Researcher: What surface does this nanobody cover on its target, a MobA-like NTP transferase domain-containing protein from unclassified Gammaproteobacteria?

Target: MGIKLKIGALVLAAGFSRRFGRDKRIEPLHGNEPMVIQTIENLVRHFEEIIVVLRSNDQTIADLILSKFEAAKIIIHHAKDSIEGMGRSLASAITTVNQRKWASAFVFLGDMPYLEPETISRLKTEATTYPSHIIVPKFGTATGHPVCFPNRFYKELGFLSGDIGAKRIVRSNLECVRFIQTSDRGVTLDIDTLSDID

Starting nanobody: EVQLVESGGGLVQPGGSLRLSCAASGFTFGDYWMSWVRQAPGKGLEWVSYISPVTGFTNYADSVKGRFTISRDNSKNTLYLQMNSLRAEDTASYYCARNRGGGRRFSVWGQGTLVTVSS

This is the structural model for those sequences.
Amino acid sequence: MGIKLKIGALVLAAGFSRRFGRDKRIEPLHGNEPMVIQTIENLVRHFEEIIVVLRSNDQTIADLILSKFEAAKIIIHHAKDSIEGMGRSLASAITTVNQRKWASAFVFLGDMPYLEPETISRLKTEATTYPSHIIVPKFGTATGHPVCFPNRFYKELGFLSGDIGAKRIVRSNLECVRFIQTSDRGVTLDIDTLSDID
Amino acid sequence: EVQLVESGGGLVQPGGSLRLSCAASGFTFGDYWMSWVRQAPGKGLEWVSYISPVTGFTNYADSVKGRFTISRDNSKNTLYLQMNSLRAEDTASYYCARNRGGGRRFSVWGQGTLVTVSS
């Protein structure tokens, strides 16, 4: 009898941007689907629960996400301290992660819609196989996202501050990190760096 | 083996209609963004349209917007392209393509089906 590990996706979408309507998170990607929606679209068939971290005043985008993904278990977390950087956004959401009792949490960026389904599946397999390790994808020499943290790191994540917090946890725990080489450029690409047809 | 097999191409007069199909096998079709890409004789590849895997969000090249409709049936692992109001410049080999993710990057291609629009 095996015990199924509950592994969830945490999407960081509370970063600074212009006002609503010209917000990078909701601006169309190559047409008329907002970038954050495309990112979530890639995740809903891979994760039973998804926490989306938004700014405290992001009710309109929260409603859009919930309406687009009614069948998915989307949990909206409004980060009070999102202005203080991505580390604070992640840290503020750890309470919600704990409430959902996730064995591991994949931390996704909300502006990276180019991840391939095989990459997500492979990283989940690695997290299940090595449930005590941080899982970090690499393309060439570059480390990327998503990064998966086992629950024993949640307290440390909860104390993050500033813009660069999770990298420090990875660097401080290299003996517990598994780097997973991939040919998927989507682990490091965002909308600003992708060419048209590859 | 991952395969995409197009069908439905042929000769059609200007103003006519044609429906292309693409049968997918060897992968979980419902996980992937899917595209149609065409290549006119002696020209480079032109992206035509894509459709998202879950919500069915679509987008089109300006050259076909309003005339072509992409759709999918995930229960049948099939991608479709309905082409209406066809013009001579729509003459091309039409390829079904599996996207690597969102955007216009492709991991698998079909062999293509020829559409000829001529009087």
């Amino acid at each position: 009898m095996g015990i199924k590990l509950k592994i969830g996706a945490l999407v960081l979408a509370a970063g600074f941007s212009r006002r609503f309507g010209r917000d990078k998170r909701i601006e169309p990607l190559h047409g008329n689907e907002p970038m954050v929606i495309q990112t979530i679209e890639n995740l809903v068939r891979h994760f039973e629960e998804i926490i989306v971290v938004l700014r405290s005043n992001d009710q309109t985008i929260a409603d859009l996400i919930l309406s687009k993904f009614e069948a998915a278990k989307i949990i909206i977390h409004h980060a009070k301290d999102s202005i203080e950087g991505m580390g604070r956004s992640l840290a503020s959401a750890i309470t919600t992660v704990n409430q959902r009792k996730w064995a591991s949490a994949f931390v996704f960026l909300g502006d990276m819609p180019y991840l391939e389904p095989e990459t997500i599946s492979r990283l989940k397999t690695e997290a299940t196989t090595y449930p005590s390790h941080i899982i970090v994808p690499k393309f060439g020499t570059a480390t990327g996202h998503p990064v998966c943290f086992p629950n024993r790191f949640y307290k440390e994540l909860g104390f993050l501050s500033g813009d660069i917090g999770a990298k420090r946890i990875v660097r401080s725990n290299l003996e517990c990190v598994r780097f997973i080489q991939t040919s998927d450029r989507g682990v490091t690409l965002d909308i600003d760096t992708l060419s048209d047809i590859d | 083996e991952v395969q995409l097999v197009e069908s439905g191409g042929g000769l059609v007069q200007p103003g006519g209609s044609l429906r292309l199909s693409c049968a997918a096998s060897g992968f979980t079709f419902g996980d992937y963004w899917m595209s149609w890409v065409r290549q006119a004789p002696g020209k480079g590849l032109e992206w035509v349209s894509y459709i998202s895997p879950v919500t069915g969000f679509t987008n089109y090249a300006d050259s076909v917007k309003g005339r072509f409709t992409i759709s999918r049936d995930n229960s049948k692992n099939t991608l479709y392209l309905q082409m209406n109001s066809l013009r001579a410049e729509d003459t091309a080999s039409y390829y079904c393509a599996r996207n690597r993710g969102g955007g216009r990057r492709f991991s698998v291609w079909g062999q293509g089906t020829l559409v000829t629009v001529s009087s």

Modeller: It covers a helix bearing Q38, E41, N42 and R45, the loop around H30, the stretch from P113 to E118, and the chain's tail. Numbering is sequential along each chain, not an antibody scheme. All structures and binding effects here are computed, not measured.

Researcher: The first trial is T28D+R104K. Binder T28 in CDR1 grazes target R45, while R104 in CDR3 brushes target H30 and the tail. What happens?

Modeller: The modelled interface improves, and this becomes the parent sequence. D28 forms a salt bridge with target R45, while K104 only skims H30. The new charge pair is the likely gain, though neither substitution is tried alone.

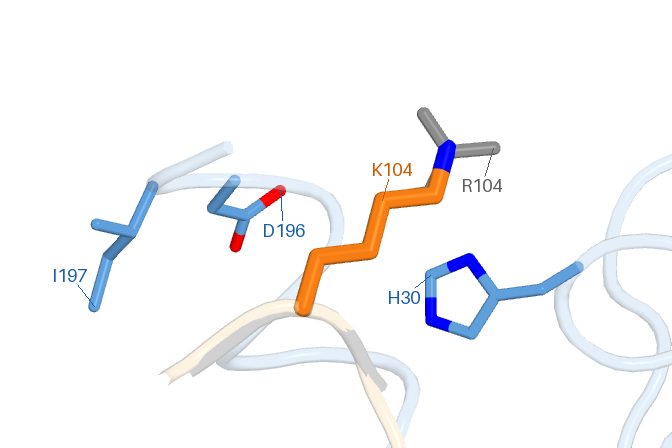
R104K near target H30, D196 and I197, with the old side chain gray, the new one orange and target residues blue. The close-ups each come from a single predicted structure, whose polar contacts are dashed; the description keeps to bonds found in a majority of the models.

Researcher: Next is Y32F+Y50R+V54I+R100H. Binder Y32 hydrogen-bonds to target E118, Y50 to the H30 backbone, V54 rests against E41, V44 and R45, and R100 pairs with E116.

Modeller: The modelled interface deteriorates sharply, leaving no reliable placement for the nanobody. Losing both tyrosine hydroxyls and a dependable positive charge may contribute, but the effects cannot be separated.

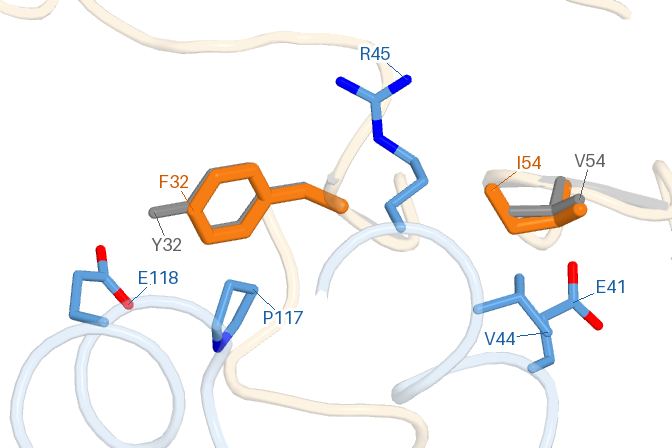
V54I and Y32F, overlaid on the parent pose, with target E41, V44, R45, P117 and E118.

Researcher: What about P53F+T58S in CDR2? Binder P53 lies against target E41, and T58 only just reaches N32.

Modeller: There is a large deterioration in the modelled interface, and the pose becomes uncertain. Phenylalanine may be too bulky beside the target helix, or the loop may need proline's rigidity.

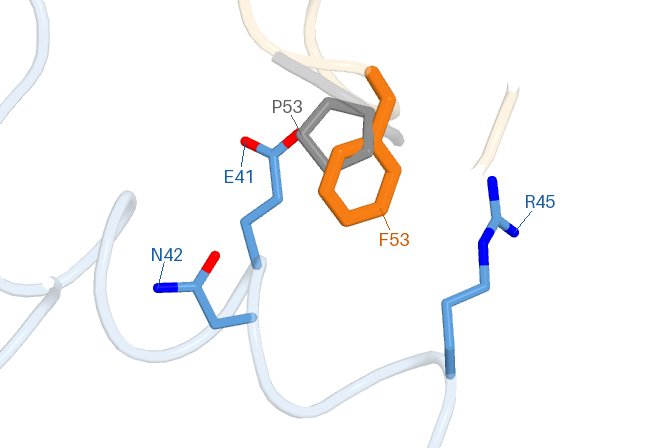
P53F beside target E41, N42 and R45.

Researcher: P53M+R98Y changes that proline against target E41 too, along with binder R98 in CDR3, which makes a salt bridge with E118.

Modeller: Again the modelled interface deteriorates badly, with no trustworthy pose. Methionine is flexible but cannot restrain the backbone as proline does, and tyrosine lacks arginine's charge. Either could matter.

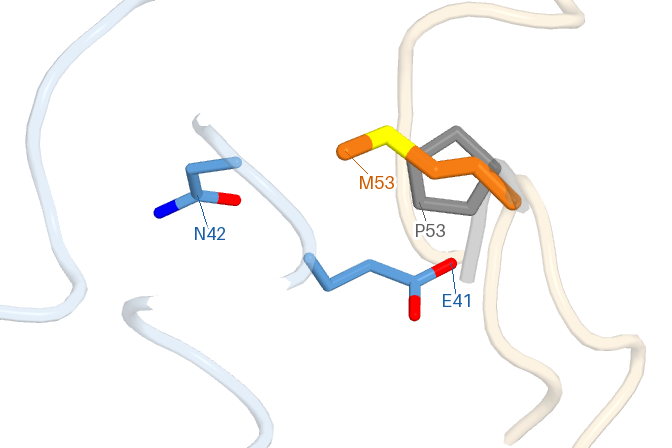
P53M beside target E41 and N42.

Researcher: How does F57Y+G103Y fare? Binder F57 in CDR2 leans on target N32 and E33, and G103 in CDR3 lies at the fringe of H30 and Y114.

Modeller: The modelled interface deteriorates greatly, and no clear binding arrangement emerges. Replacing glycine with a ring is the more drastic change and might crowd or reshape CDR3.

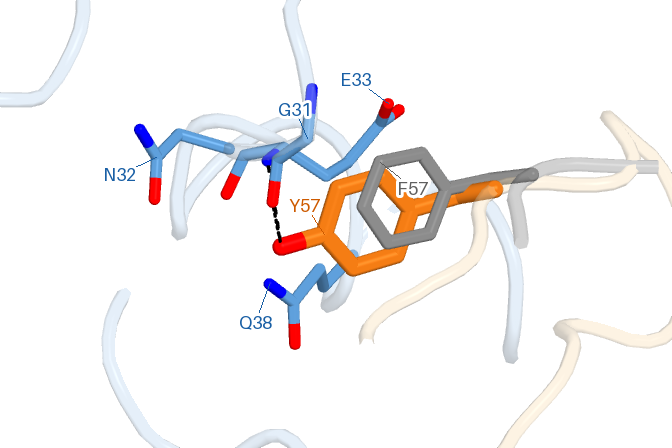
F57Y near target G31, N32, E33 and Q38.

Researcher: Now Y32N+R100Y. Binder Y32 covers target P117 and bonds to E118, and R100 has its salt bridge with E116.

Modeller: Here the modelled interface deteriorates. N32 hardly reaches target P117, and Y100 touches E116 without a charge pair. Binder Y50 gains a hydrogen bond to target N32, but that apparently cannot offset the weaker hold on the acidic patch.

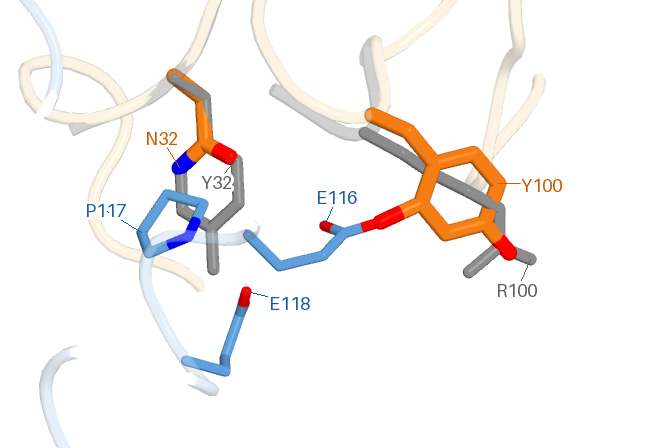
R100Y and Y32N with target E116, P117 and E118.

Researcher: And F57Q+R98Q? These replace the binder's ring against target N32 and E33, and its partner for E118.

Modeller: The modelled interface deteriorates severely, with no dependable pose. Glutamine offers neither a flat aromatic face nor a positive charge, and either loss might be responsible.

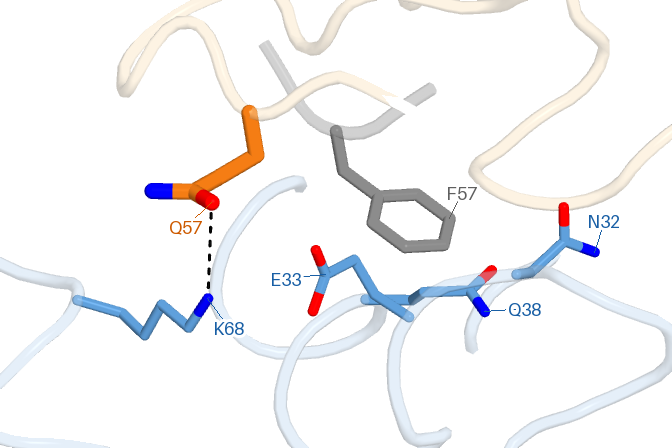
F57Q near target N32, E33, Q38 and K68.

Researcher: T55H+F57K stays within CDR2. Binder T55 hydrogen-bonds to target E41 and touches F69, while F57 lies along N32 and E33.

Modeller: A steep deterioration of the modelled interface follows, and the placement is unresolved. Lysine might seem suited to target E33, but losing the ring, or exchanging threonine's hydroxyl for a bulkier histidine, could cost more.

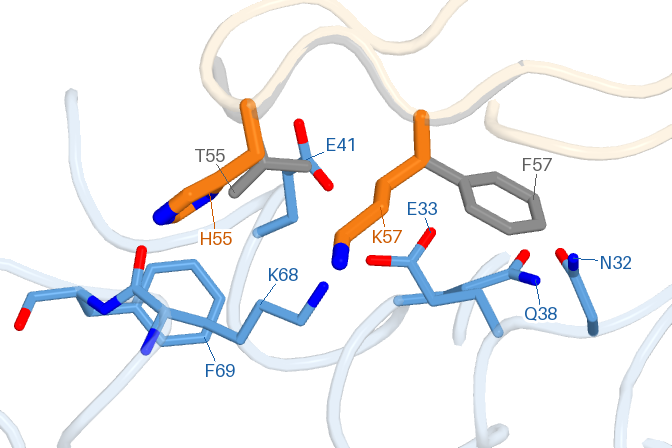
T55H and F57K, overlaid on the parent pose, with target N32, E33, Q38, E41, K68 and F69.

Researcher: Then comes N59G+R100H. Binder N59 in CDR2 hydrogen-bonds to the target H30 backbone, and R100 pairs with E116.

Modeller: The modelled interface deteriorates markedly, and the pose is in doubt. Glycine has no side chain to make that bond, and histidine is short and mostly neutral, so both contacts are plausibly lost.

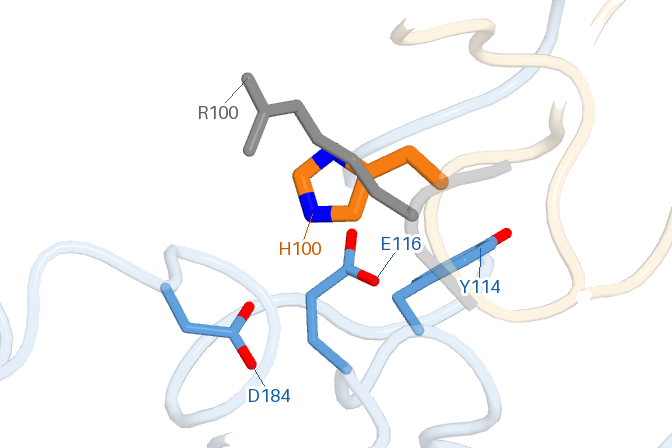
R100H near target Y114, E116 and D184.

Researcher: What of Y32L+G102L? Binder Y32 meets target P117 and E118, and G102 in CDR3 makes a backbone-to-backbone hydrogen bond with P113.

Modeller: The modelled interface deteriorates a great deal, with no settled pose. Leucine at binder 32 cannot hydrogen-bond to E118 through its side chain. Whether leucine at 102 adds to the damage is unclear.

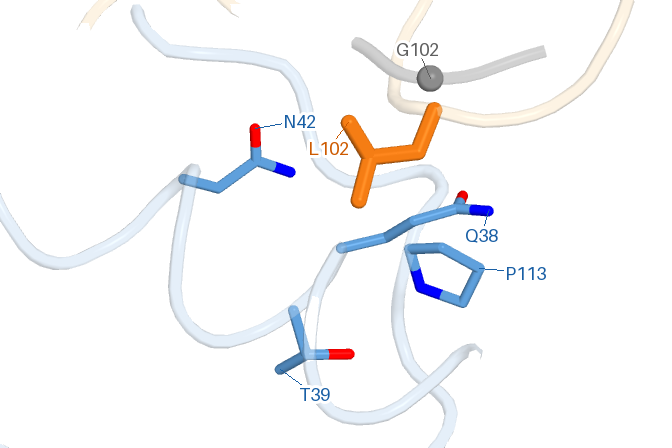
G102L near target Q38, T39, N42 and P113.

Researcher: W33Y+F57Y exchanges aromatics. Binder W33 in CDR1 rests on target Q38 and hydrogen-bonds to N42, and F57 contacts N32 and E33.

Modeller: With this pair the modelled interface deteriorates. Binder Y33 bonds to target E33 instead of holding Q38 and N42. Y57 keeps the old contacts and adds a bond to the N32 backbone, so losing tryptophan's grip on the helix seems the likelier cause.

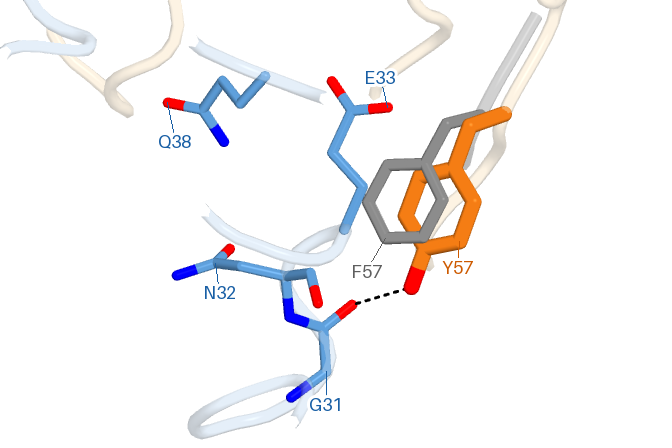
F57Y with target G31, N32, E33 and Q38.

Researcher: Next, P53D+R100K alters the binder proline against target E41 and the arginine paired with E116.

Modeller: The modelled interface deteriorates heavily, and the nanobody finds no convincing position. Lysine keeps the charge, whereas aspartate brings a negative charge near target E41. Every replacement of P53 has fared poorly, suggesting its shape matters, though each had a companion substitution.

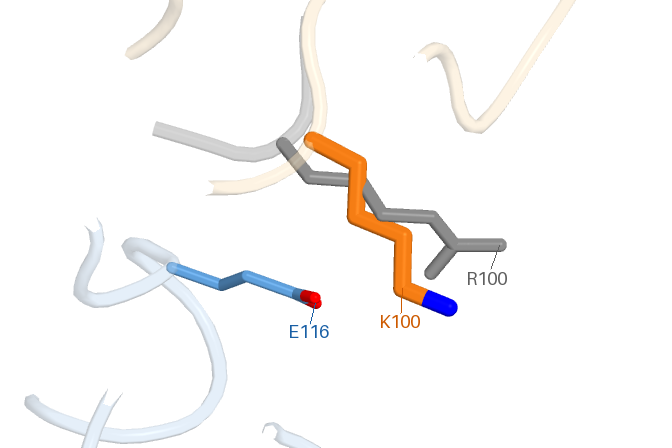
R100K, overlaid on the parent pose, with target E116.

Researcher: What does Y50L+G102Y do? Binder Y50 in CDR2 touches target H30 and bonds to its backbone, while G102 bonds to the P113 backbone.

Modeller: The modelled interface improves, giving a new parent sequence. Y102 keeps the backbone bond and lays its ring against target Q38, P113 and Y114, while L50 has no consistent contact. At the target's tail, binder K104 gains a backbone bond with D198, and W47 and F106 touch I197. The ring probably fills space that glycine leaves empty, although Y50L may contribute.

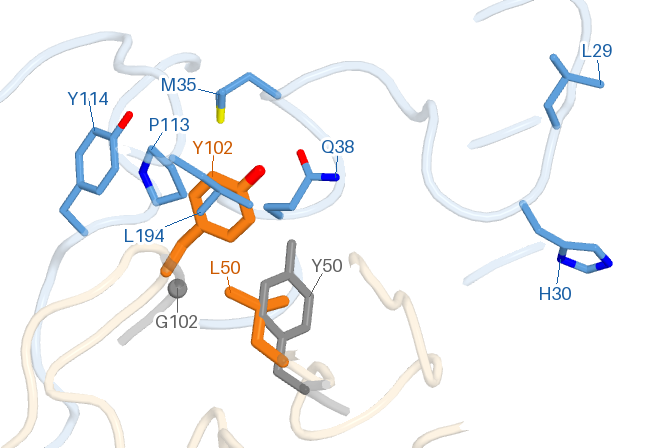
G102Y and Y50L with target L29, H30, M35, Q38, P113, Y114 and L194.

Researcher: On that parent sequence comes Y32F+V54Y+F57Y+R98P. Binder Y32 and R98 engage target E118, V54 sits against E41, V44 and R45, and F57 touches E33.

Modeller: The modelled interface deteriorates drastically, with no credible pose. Both side chains lose the groups that bond to E118, tyrosine at 54 may crowd the helix, and proline could distort the base of CDR3. None can be singled out.

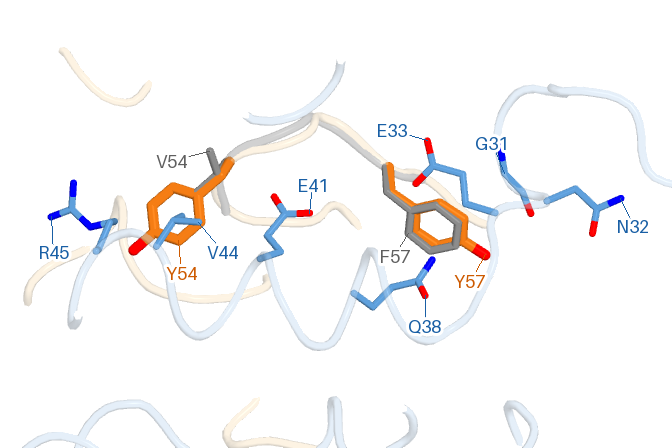
V54Y and F57Y, overlaid on the parent pose, with target G31, N32, E33, Q38, E41, V44 and R45.

Researcher: And G30Q+Y32R+T55R+F57Y? Binder G30 in CDR1 grazes target R45, Y32 meets P117 and E118, T55 holds E41 and F69, and F57 touches E33.

Modeller: The modelled interface improves, and the substitutions enter the parent sequence. Q30 lies against target R45, and Y57 bonds to the H30 backbone. R32 forms salt bridges with E116 and E118, and R55 with E33 and E41, despite the like charge of nearby K68.

The pose shifts: binder W47 leaves target I197 to join L50 against L29, and W33 reaches H30. Binder R98 loses its bridge to E118, and R100 no longer leans on E116. Better charge matching plausibly helps, with R32 taking over that acidic patch, but the credit belongs to the set.

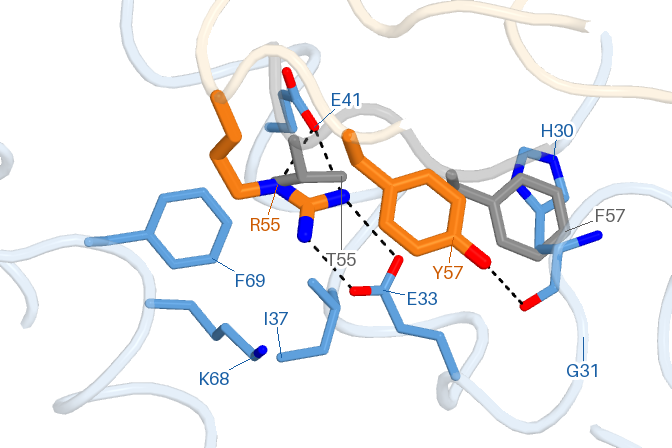
T55R and F57Y with target H30, G31, E33, I37, E41, K68 and F69.

Researcher: What about D31E+Y102I? Binder D31 in CDR1 pairs with target R45 and touches P117. Y102 now nestles among H30, M35, Q38, T39, M112 and P113, hydrogen-bonding to T39.

Modeller: The modelled interface deteriorates sharply. E31 still touches R45 but loses the salt bridge. I102 keeps its backbone bonds, yet no longer reaches M35, T39 or M112. Binder W33 also loses its contact with target E41, and G103 and K104 lose backbone bonds to P113 and E27. Glutamate may be too long, and isoleucine too short to fill the pocket.

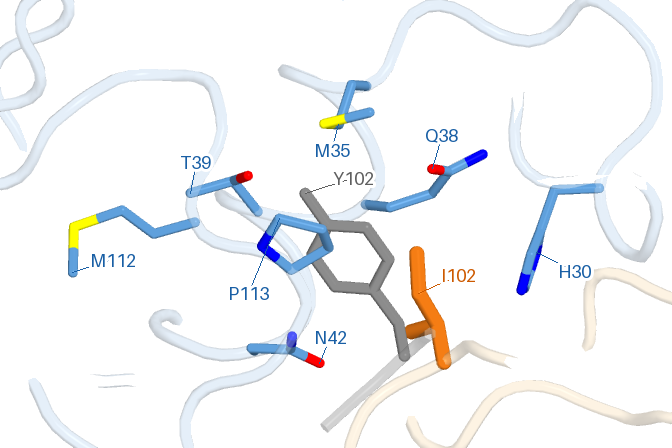
Y102I with target H30, M35, Q38, T39, N42, M112 and P113.

Researcher: Which design comes out best overall?

Modeller: The one carrying T28D+G30Q+Y32R+Y50L+T55R+F57Y+G102Y+R104K. Its modelled interface improves greatly over the start and is predicted with confidence.

Final nanobody: EVQLVESGGGLVQPGGSLRLSCAASGFDFQDRWMSWVRQAPGKGLEWVSLISPVRGYTNYADSVKGRFTISRDNSKNTLYLQMNSLRAEDTASYYCARNRGYGKRFSVWGQGTLVTVSS

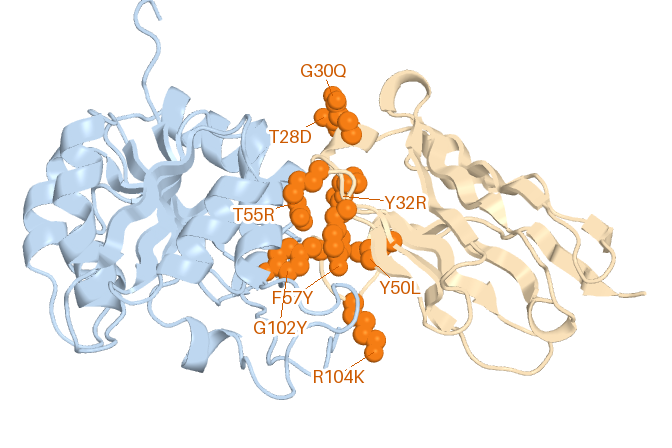
The whole final complex, with the target pale blue, the binder pale orange and side chains that differ from the start as orange spheres.

Researcher: So what does this target want from a binder?

Modeller: The predictions favor matched charges around an aromatic anchor. That means aspartates at binder 28 and 31 for target R45, arginine at 32 for E116 and E118, and arginine at 55 for E33 and E41. Tyrosine at binder 102 fills the pocket lined by target M35, T39, M112 and P113. Binder W33 holds target Q38 and N42, Y57 meets the H30 loop, and compact P53 and V54 fit against the helix.

They disfavor replacing binder P53 or W33, shrinking Y102, lengthening D31, removing the ring at 57, adding bulk at 103, or leaving target E116 and E118 without positive partners. Since substitutions always come in groups, each single-position preference remains an inference.